# An antibody against the helical face of a TfoX N-terminal domain

A phenylalanine sits on a helix of this TfoX N-terminal domain-containing protein from Micrococcales, with acidic side chains a turn away on either side. Here we follow an antibody Fv through mutations around that site, comparing each variant with the working design, the best one so far. The structures are model-generated, and every binding effect is predicted from them rather than measured.

Target: MDAAGEELADRVRALLTFGGDVEEKRMFGTRAFLVDGHILVGARSGGVLLVRVQEENGAALVTRPGVATAVMGPRTMGTGWLDVSPSATADDEALAFWLDVAREDASGLH

Starting Fv: VH: QVQLQQSGPELEKPGASVKISCKASGYSITVGSMNWVKQSHGKSLEWIGLIYPVFDFVSYNQKFRGKATLTVDKSSSTAYMDLLSLTSEDSAVYFCARGQSVYDPEEYWGSGTPVTVSS VL: DIELTQSPAIMSASPGEKVTMTCSASSSVKRIHWYQQKSGTSPKRWIYDTSKLASGVPGRFSGSGSGNSYSLTISSVEAEDDATYYCQQRSFKSLTFGSGTKVEIK

Modelled complex:
């Protein structure tokens, strides 16, 4: 993962304040942050934030500037997975918003 | 150290509008969300809506769409709620509330702004 | 959207009694928060993340539950526990409060 991705990962780590068990896993081009075995967010190469959400919430957010459905290899994912550009997470308040969105906020996440 | 200071009591006539303020100190108002809650006399808490100032992201309880408008003035660290077209049913105490960090439920509450709508 | 139903709506207890109140969600949720409100005051965060006590909350309070069913228990009530208790579920874009349980200490 490039320097921009590692810097984003450091910022995510500093802002995540669960009362317990956030696990980090390194994957190709991604530093994933997990709660109870499920990906919450990931820091990707180029400083892109991967955000896992309920599809309905993702559909509501995907039209915002700097937000798109995630692309995993040749496949574009559904609105349950968002890629958020560096410009949309430029300051810590903006990054914190996306971490709040990613928090398990409703039943139904698999 | 975190404080939410709300504007004082309002007495208004039906059909008027009112703007309630909630001034934040001891933290950056752009972190997280600010929530507004209604409590009519002797009744339960009723969530009105929230705002994330960083993106001007606003979400309303369906019941209050068209009734309430939420804004934030970042330079004065003040959140506002406008109540439109007041009726006697809008008579209540209105609270602002927020958490200390991104994932905390509402730890900090204003003392409430009484609004009375009378003929 | 999720509805939270609290029961009982009102209960009376004598000092030293164990009190349990429930919060039922219309669909499964990951966690519930509890607030205490005394007459004429703002609500206070009391229990968060289902079972964690807020700062200054006496150890006689506990929270538990999962899925659709959650509870707040006071192991041995005291006069200062006379209040209304509200459960809450939240997401990044919404909050839901329960109807409240009023506890009257005799």
């Amino acid at each position: 993962m490039d320097a921009a991705g590692e810097e984003l990962a450091d910022r995510v780590r500093a802002l995540l304040t669960f009362g317990g068990d956030v696990e980090e896993k390194r994957m190709f081009g991604t530093r994933a942050f997990l709660v109870d075995g499920h990906i919450l967010v990931g820091a990707r190469s180029g400083g892109v934030l991967l955000v896992r959400v309920q599809e309905e919430n993702g559909a509501a957010l995907v039209t915002r500037p700097g937000v798109a459905t995630a692309v995993m290899g040749p496949r574009t994912m559904g609105t349950g997975w968002l890629d958020v550009s560096p410009s949309a997470t430029a300051d810590d308040e903006a990054l914190a918003f996306w971490l709040d969105v990613a928090r398990e906020d409703a039943s139904g996440l698999h | 150290q975190v404080q939410l200071q709300q504007s004082g009591p309002e007495l208004e006539k039906p059909g008027a509008s009112v703007k309630i303020s909630c001034k934040a100190s001891g933290y950056s108002i752009t972190v997280g969300s600010m929530n507004w809650v209604k409590q009519s006399h002797g009744k339960s808490l009723e969530w009105i809506g929230l705002i994330y100032p960083v993106f001007d992201f606003v979400s309303y309880n369906q019941k209050f769409r068209g009734k309430a408008t939420l804004t934030v003035d970042k330079s004065s660290s003040t959140a506002y709620m406008d109540l439109l077209s007041l009726t006697s049913e809008d008579s209540a105490v209105y609270f602002c509330a927020r958490g200390q960090s991104v994932y905390d439920p509402e730890e900090y509450w204003g003392s409430g702004t009484p609004v009375t709508v009378s003929s | 959207d999720i509805e939270l139903t609290q029961s009982p709506a009102i209960m009376s207890a004598s000092p030293g009694e164990k009190v349990t109140m429930t919060c039922s969600a219309s669909s499964s949720v990951k966690r519930i928060h509890w607030y205490q409100q005394k007459s004429g005051t703002s609500p206070k965060r009391w229990i968060y993340d289902t079972s964690k006590l807020a700062s200054g909350v006496p150890g006689r309070f506990s929270g538990s539950g999962s899925g659709n069913s959650y509870s707040l228990t006071i192991s041995s009530v005291e006069a200062e526990d006379d209040a209304t208790y509200y459960c809450q579920q939240r997401s990044f874009k919404s909050l839901t409060f329960g109807s409240g349980t009023k506890v009257e200490i005799k």

Numbering runs sequentially along each chain, without an antibody scheme. Antibody residues are marked heavy or light, and unmarked residues belong to the target.

## The hydrophobic patches at V101 and F97

The first variant is light Q89N+F92G, in CDR-L3. Light Q89 has no stable contact, while light F92 rests against N57, L61, D100 and V101. Relative to the starting design, the pair lowers predicted affinity. The model cannot place this variant reliably, but glycine has no side chain to cover that patch, a plausible cost.

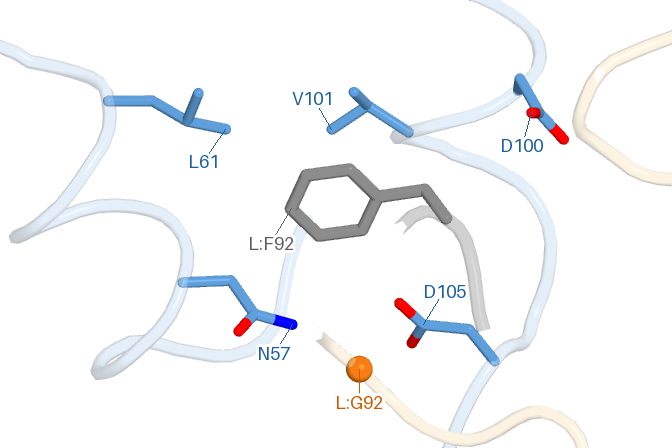
Light F92G overlaid on the earlier pose near N57, L61 and V101, with the old side chain gray, the new one orange and target residues blue. In every panel, a dashed line is a polar contact in that particular model; a bond that most other predictions lack is treated as absent in the text.

Heavy V54R+F55N alters CDR-H2, where the valine touches E93 and A94 and the phenylalanine touches A94 and F97. Predicted affinity turns out lower. No dependable pose emerges, though two polar side chains probably suit the nonpolar A94 and F97 poorly.

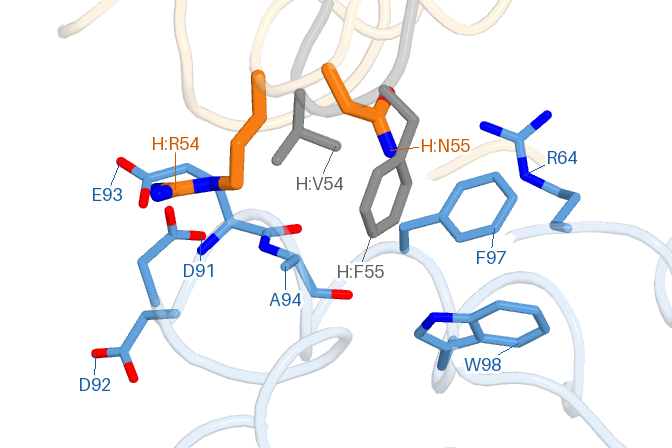
Heavy V54R+F55N overlaid on the earlier pose near E93, A94 and F97.

Heavy F57Y+D104Q adds a hydroxyl to a ring lying against F97 and neutralizes an aspartate with no lasting target contact. Our model estimates that binding diminishes. The pose is uncertain, so contacts cannot explain why.

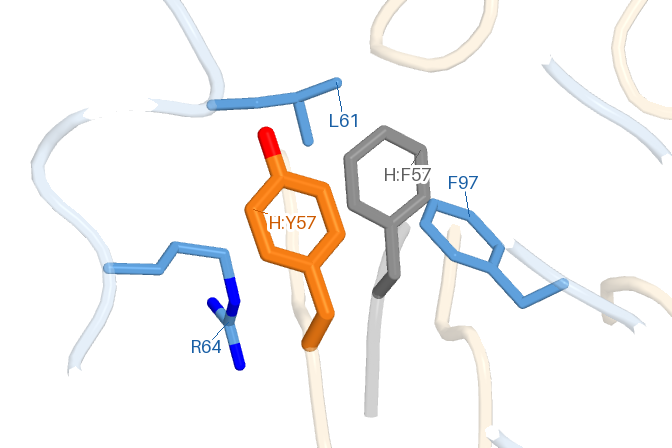
Heavy F57Y beside L61, R64 and F97.

## The acidic pair E93 and D100

Heavy V31K+S33R puts two positive charges into CDR-H1. The valine touches E93, and the serine has no regular partner. Scoring places this variant far above the starting design, making it the working design. Heavy K31 still lies against E93, and heavy R33 forms a salt bridge with D100. Light K30 also pairs with D36, while heavy T30 loses its hold on E93. Charge complementarity is the likely benefit, though neither mutation is tested alone.

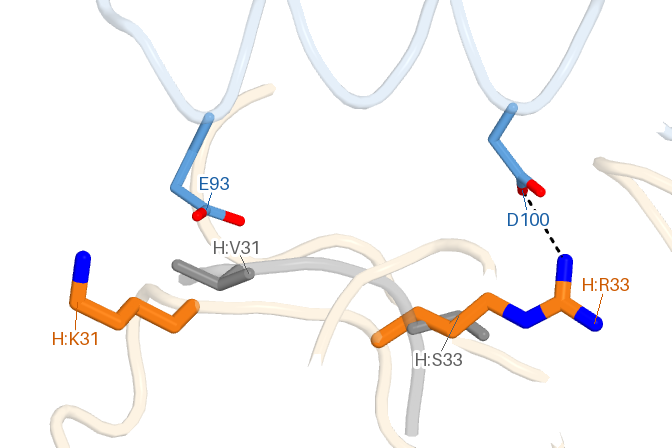
Heavy V31K+S33R with E93 and D100.

## The nonpolar flanks of the helix

Next comes heavy F55M+F57W. Heavy F55 covers A94 and F97, and heavy F57 now leans on R64. The change increases predicted affinity, and both mutations are carried forward. Heavy M55 keeps both contacts and adds a hydrogen bond from its backbone to R64, while heavy W57 spans R64 and F97. A flexible methionine may let the loop settle more snugly.

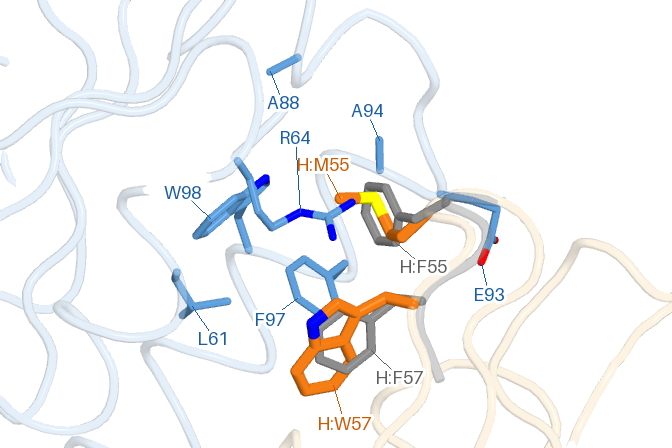
Heavy F55M+F57W near R64, A94 and F97.

Heavy W57F+Y103F reverts that tryptophan, which touches R64 and F97, and removes the hydroxyl from a CDR-H3 tyrosine lying on A96, L99 and D100. The modelled interface becomes stronger, and this is the new working design. Heavy F57 contacts F97 alone. Heavy F103 keeps the tyrosine's contacts, including a backbone hydrogen bond to R103, and adds F18, while light F92 picks up D105. The largely nonpolar surroundings may favor a plain ring, although the reversion could also contribute.

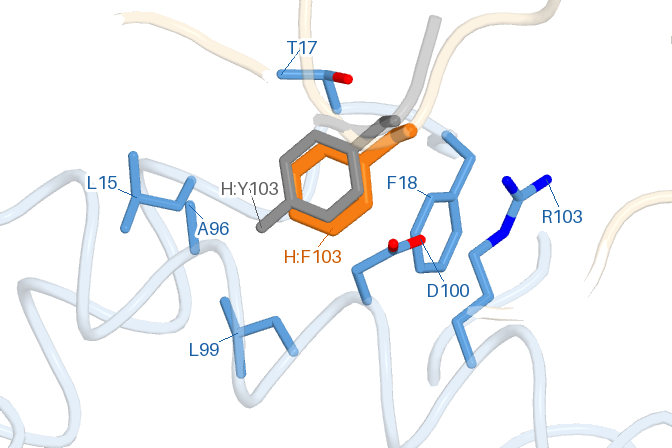
Heavy Y103F among F18, A96, L99 and D100.

## The center of the site, F97 and D100

In heavy Y52N + light S28H, the tyrosine being replaced lies against F97 and hydrogen-bonds to D100, while the serine only grazes H110. Against the working design, predicted affinity drops sharply. Heavy N52 hardly reaches F97, and light H28 merely brushes D21. The pose shifts, shedding contacts with A94, E104 and D105. Asparagine is probably too short to do the tyrosine's two jobs.

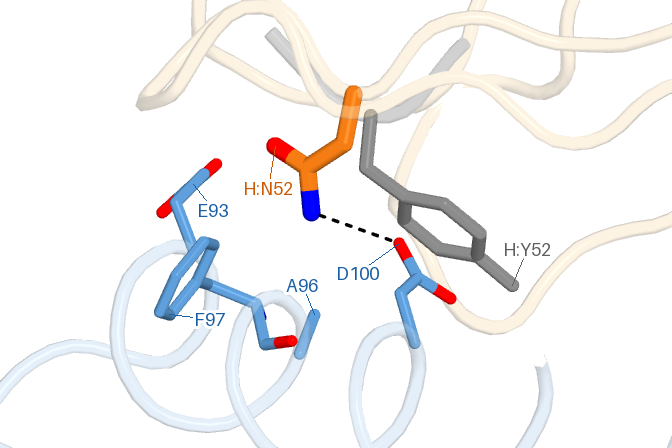
Heavy Y52N near F97 and D100, with the old binder overlaid on the new pose.

Heavy R33K + light F92L swaps the arginine paired with D100 and the ring spread over N57, L61, D100, V101 and D105. Computed affinity comes out lower. Heavy K33 keeps the salt bridge, but light L92 reaches only N57 and V101, and light R31 loses its pairing with E104. Leucine's reduced coverage is the likelier cause.

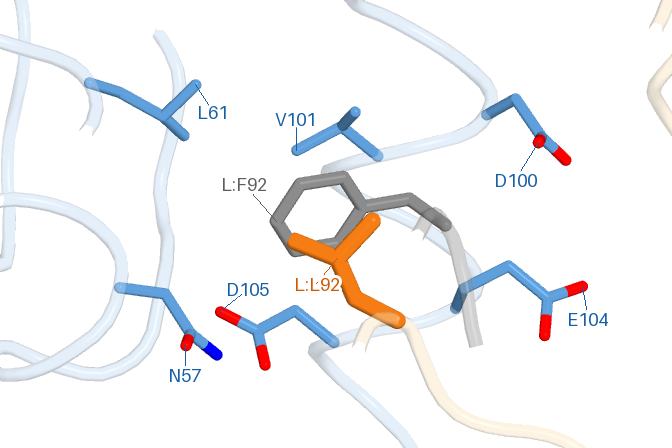
Light F92L near N57, L61, V101 and D105.

Heavy Y52N+F57L replaces two rings that contact F97, the first also bonded to D100. Our model estimates much weaker binding. It finds no trustworthy pose, but the result fits a need for aromatic cover on F97.

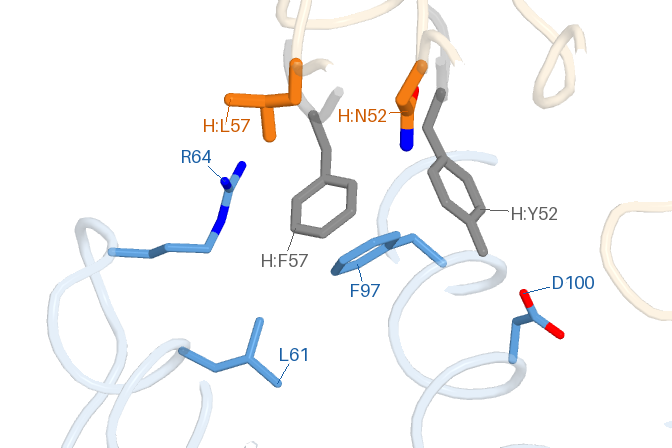
Heavy Y52N+F57L overlaid on the earlier pose near F97 and D100.

Heavy V54P+F57M changes the valine on E93 and A94 and the ring on F97. The variant scores below the working design. Heavy M57 holds on to F97, but heavy P54 keeps only E93. Heavy Y52 trades its D100 hydrogen bond for one to the E93 backbone, and heavy G32 loses its bond to E93. Proline may be distorting the loop.

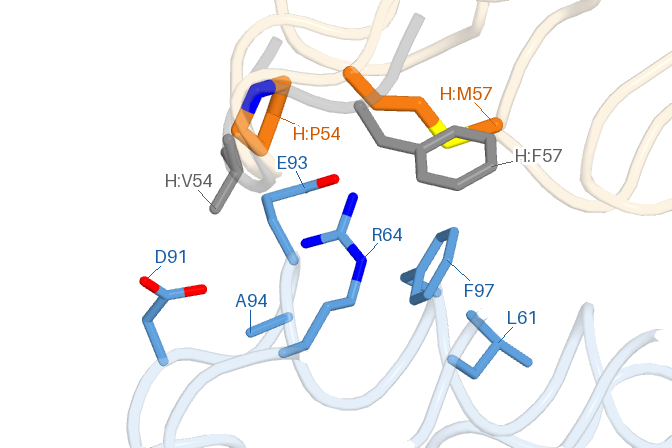
Heavy V54P+F57M near E93, A94 and F97.

## Around R103 and E104

Light S28T+D49E makes two conservative swaps, at the serine skimming H110 and the aspartate paired with R103. Predicted affinity is essentially unaltered, so the working design stays. Light T28 just brushes S107, and light E49 preserves the salt bridge, suggesting that either acid can reach.

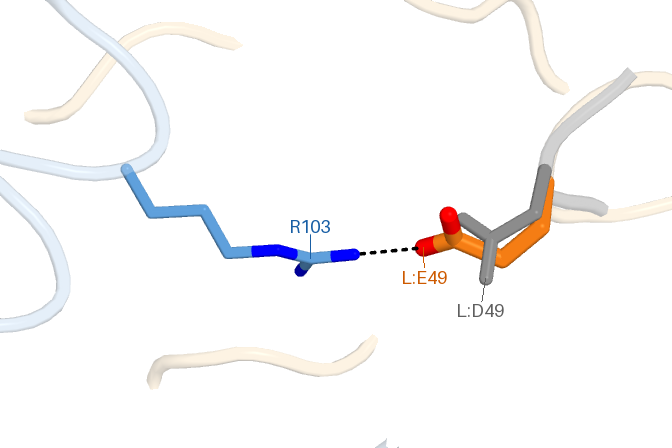
Light D49E with R103.

Heavy Y52R + light R31I replaces the tyrosine on F97 and D100, along with an arginine that pairs with E104 but sits near the like-charged R103. The modelled interface becomes far weaker, with no reliable pose. Despite its attraction to acids, arginine may be a poor substitute for the ring, and isoleucine cannot pair with E104.

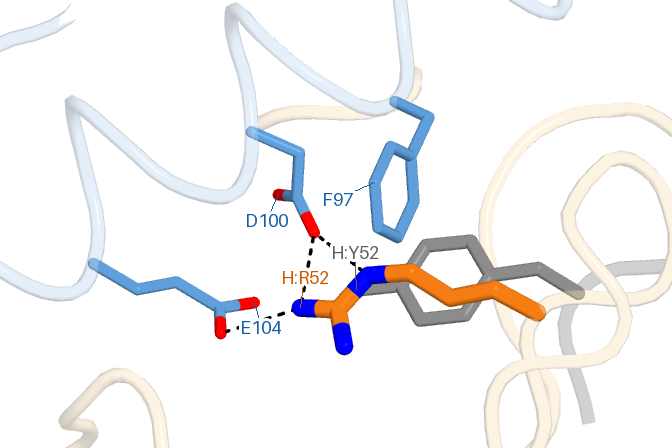
Heavy Y52R with F97, D100 and E104.

Heavy F57E+F103N turns two rings polar, one on F97 and the other on F18, A96, L99 and D100. Compared with the working design, predicted affinity falls steeply. Heavy E57 forms a salt bridge with R64, while heavy M55 loses its bond there. Heavy N103 contacts only D100, hydrogen-bonding to its backbone. The new polar links apparently cannot repay the lost hydrophobic packing.

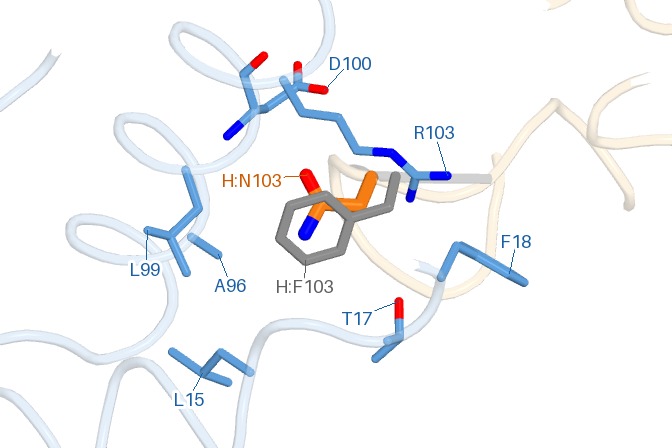
Heavy F103N among F18, A96, L99 and D100.

## The E93 rim and the neighbors of F97

Heavy T30K+F57M changes a threonine at the fringe of E93 and the ring on F97. Predicted affinity turns out about the same, and neither mutation is kept. Heavy K30 remains peripheral, and heavy M57 again contacts F97. Methionine seems an adequate stand-in, which points to the proline in the earlier heavy V54P+F57M result.

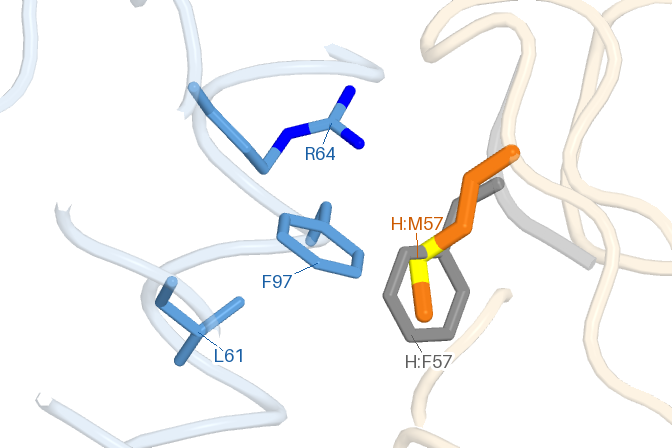
Heavy F57M beside L61, R64 and F97.

Heavy K31D+V102I reverses the charge lying against E93 and enlarges a valine touching A96 and D100. Our model estimates no real change in binding, so the working design stands. Heavy D31 sits near the like-charged E93, and heavy I102 contacts A96 and F97. Unless the two effects cancel, this hints that heavy R33 mattered more than heavy K31 in the earlier gain.

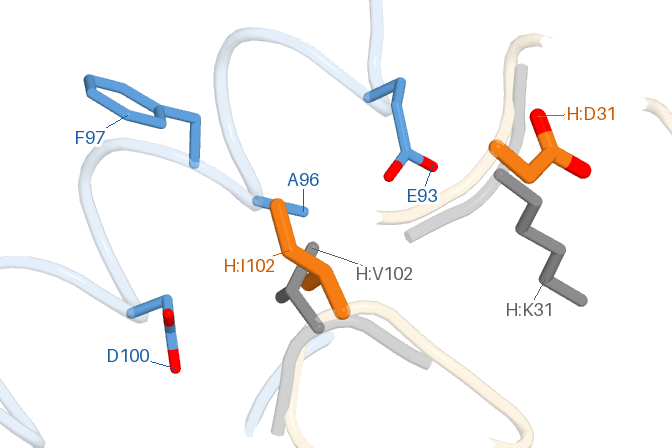
Heavy K31D+V102I near E93, A96, F97 and D100.

Heavy F57L + light F92L puts leucine in place of the ring on F97 and the ring spanning N57, L61, D100, V101 and D105. Scoring puts it far below the working design. Heavy L57 scarcely meets F97, and light L92 retains only V101. Hydrogen bonds from heavy Y52 to D100 and light K93 to N57 also disappear. Branched leucine seems to lack the reach these sites need.

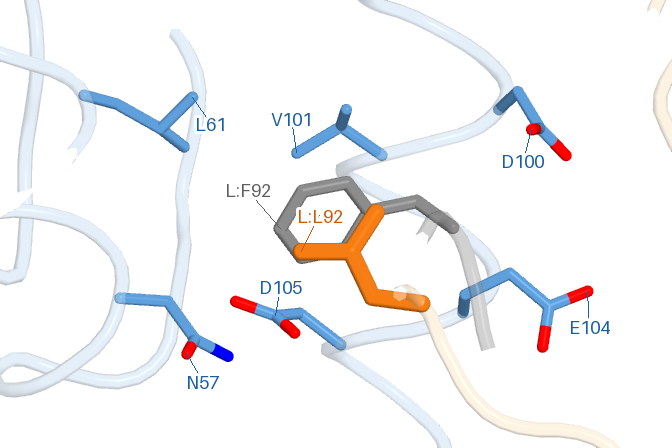
Light F92L near N57, L61, D100 and V101.

Heavy V102I + light R90A changes the valine on A96 and D100 and an arginine now paired with E104. The combination leaves predicted affinity roughly where it was and is not adopted. Heavy I102 again touches A96 and F97, while light A90 hardly reaches E104. The salt bridges from heavy R33 to D100 and light D49 to R103 vanish too. The contacts do not explain why these losses cost so little.

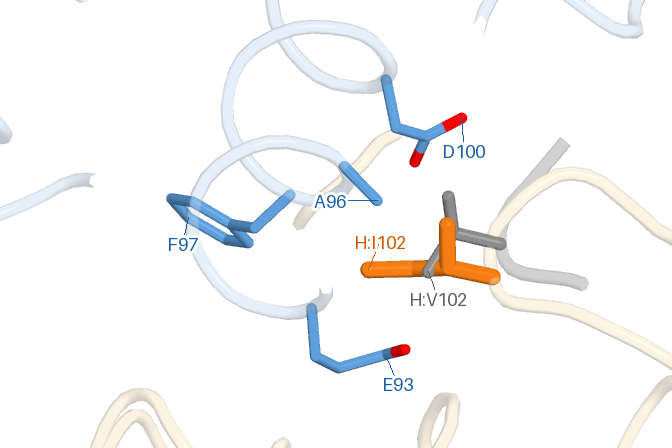
Heavy V102I near A96, F97 and D100.

## The whole interface

The best design carries heavy V31K+S33R+F55M+Y103F with the light chain unchanged. It has a confidently modelled interface and is predicted to bind far better than the start.

Final Fv: VH: QVQLQQSGPELEKPGASVKISCKASGYSITKGRMNWVKQSHGKSLEWIGLIYPVMDFVSYNQKFRGKATLTVDKSSSTAYMDLLSLTSEDSAVYFCARGQSVFDPEEYWGSGTPVTVSS VL: DIELTQSPAIMSASPGEKVTMTCSASSSVKRIHWYQQKSGTSPKRWIYDTSKLASGVPGRFSGSGSGNSYSLTISSVEAEDDATYYCQQRSFKSLTFGSGTKVEIK

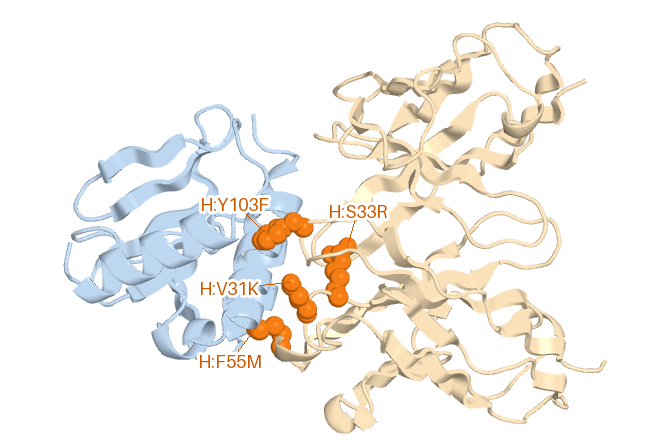
The final complex, with the target pale blue, the binder pale orange and side chains that differ from the start as orange spheres.

Since mutations came in pairs, individual preferences are inferences. The predictions favor broad nonpolar cover at three places. F97 takes tyrosine at heavy 52, which also bonds to D100, with methionine at heavy 55 and phenylalanine or methionine at heavy 57. The patch around F18, A96 and L99 takes phenylalanine at heavy 103, and the patch around L61 and V101 takes phenylalanine at light 92. Valine at heavy 54 and valine or isoleucine at heavy 102 fill the edges.

Around that core, the predictions favor arginine at heavy 33 facing D100 and accept either acid at light 49 facing R103, though not every salt bridge appears essential. Heavy 30, heavy 31 and light 90 look tolerant. They disfavor replacing heavy Y52, putting proline at heavy 54, shrinking heavy F57 or light F92 to leucine, and trading hydrophobic contacts for polar side chains, even when a new salt bridge forms.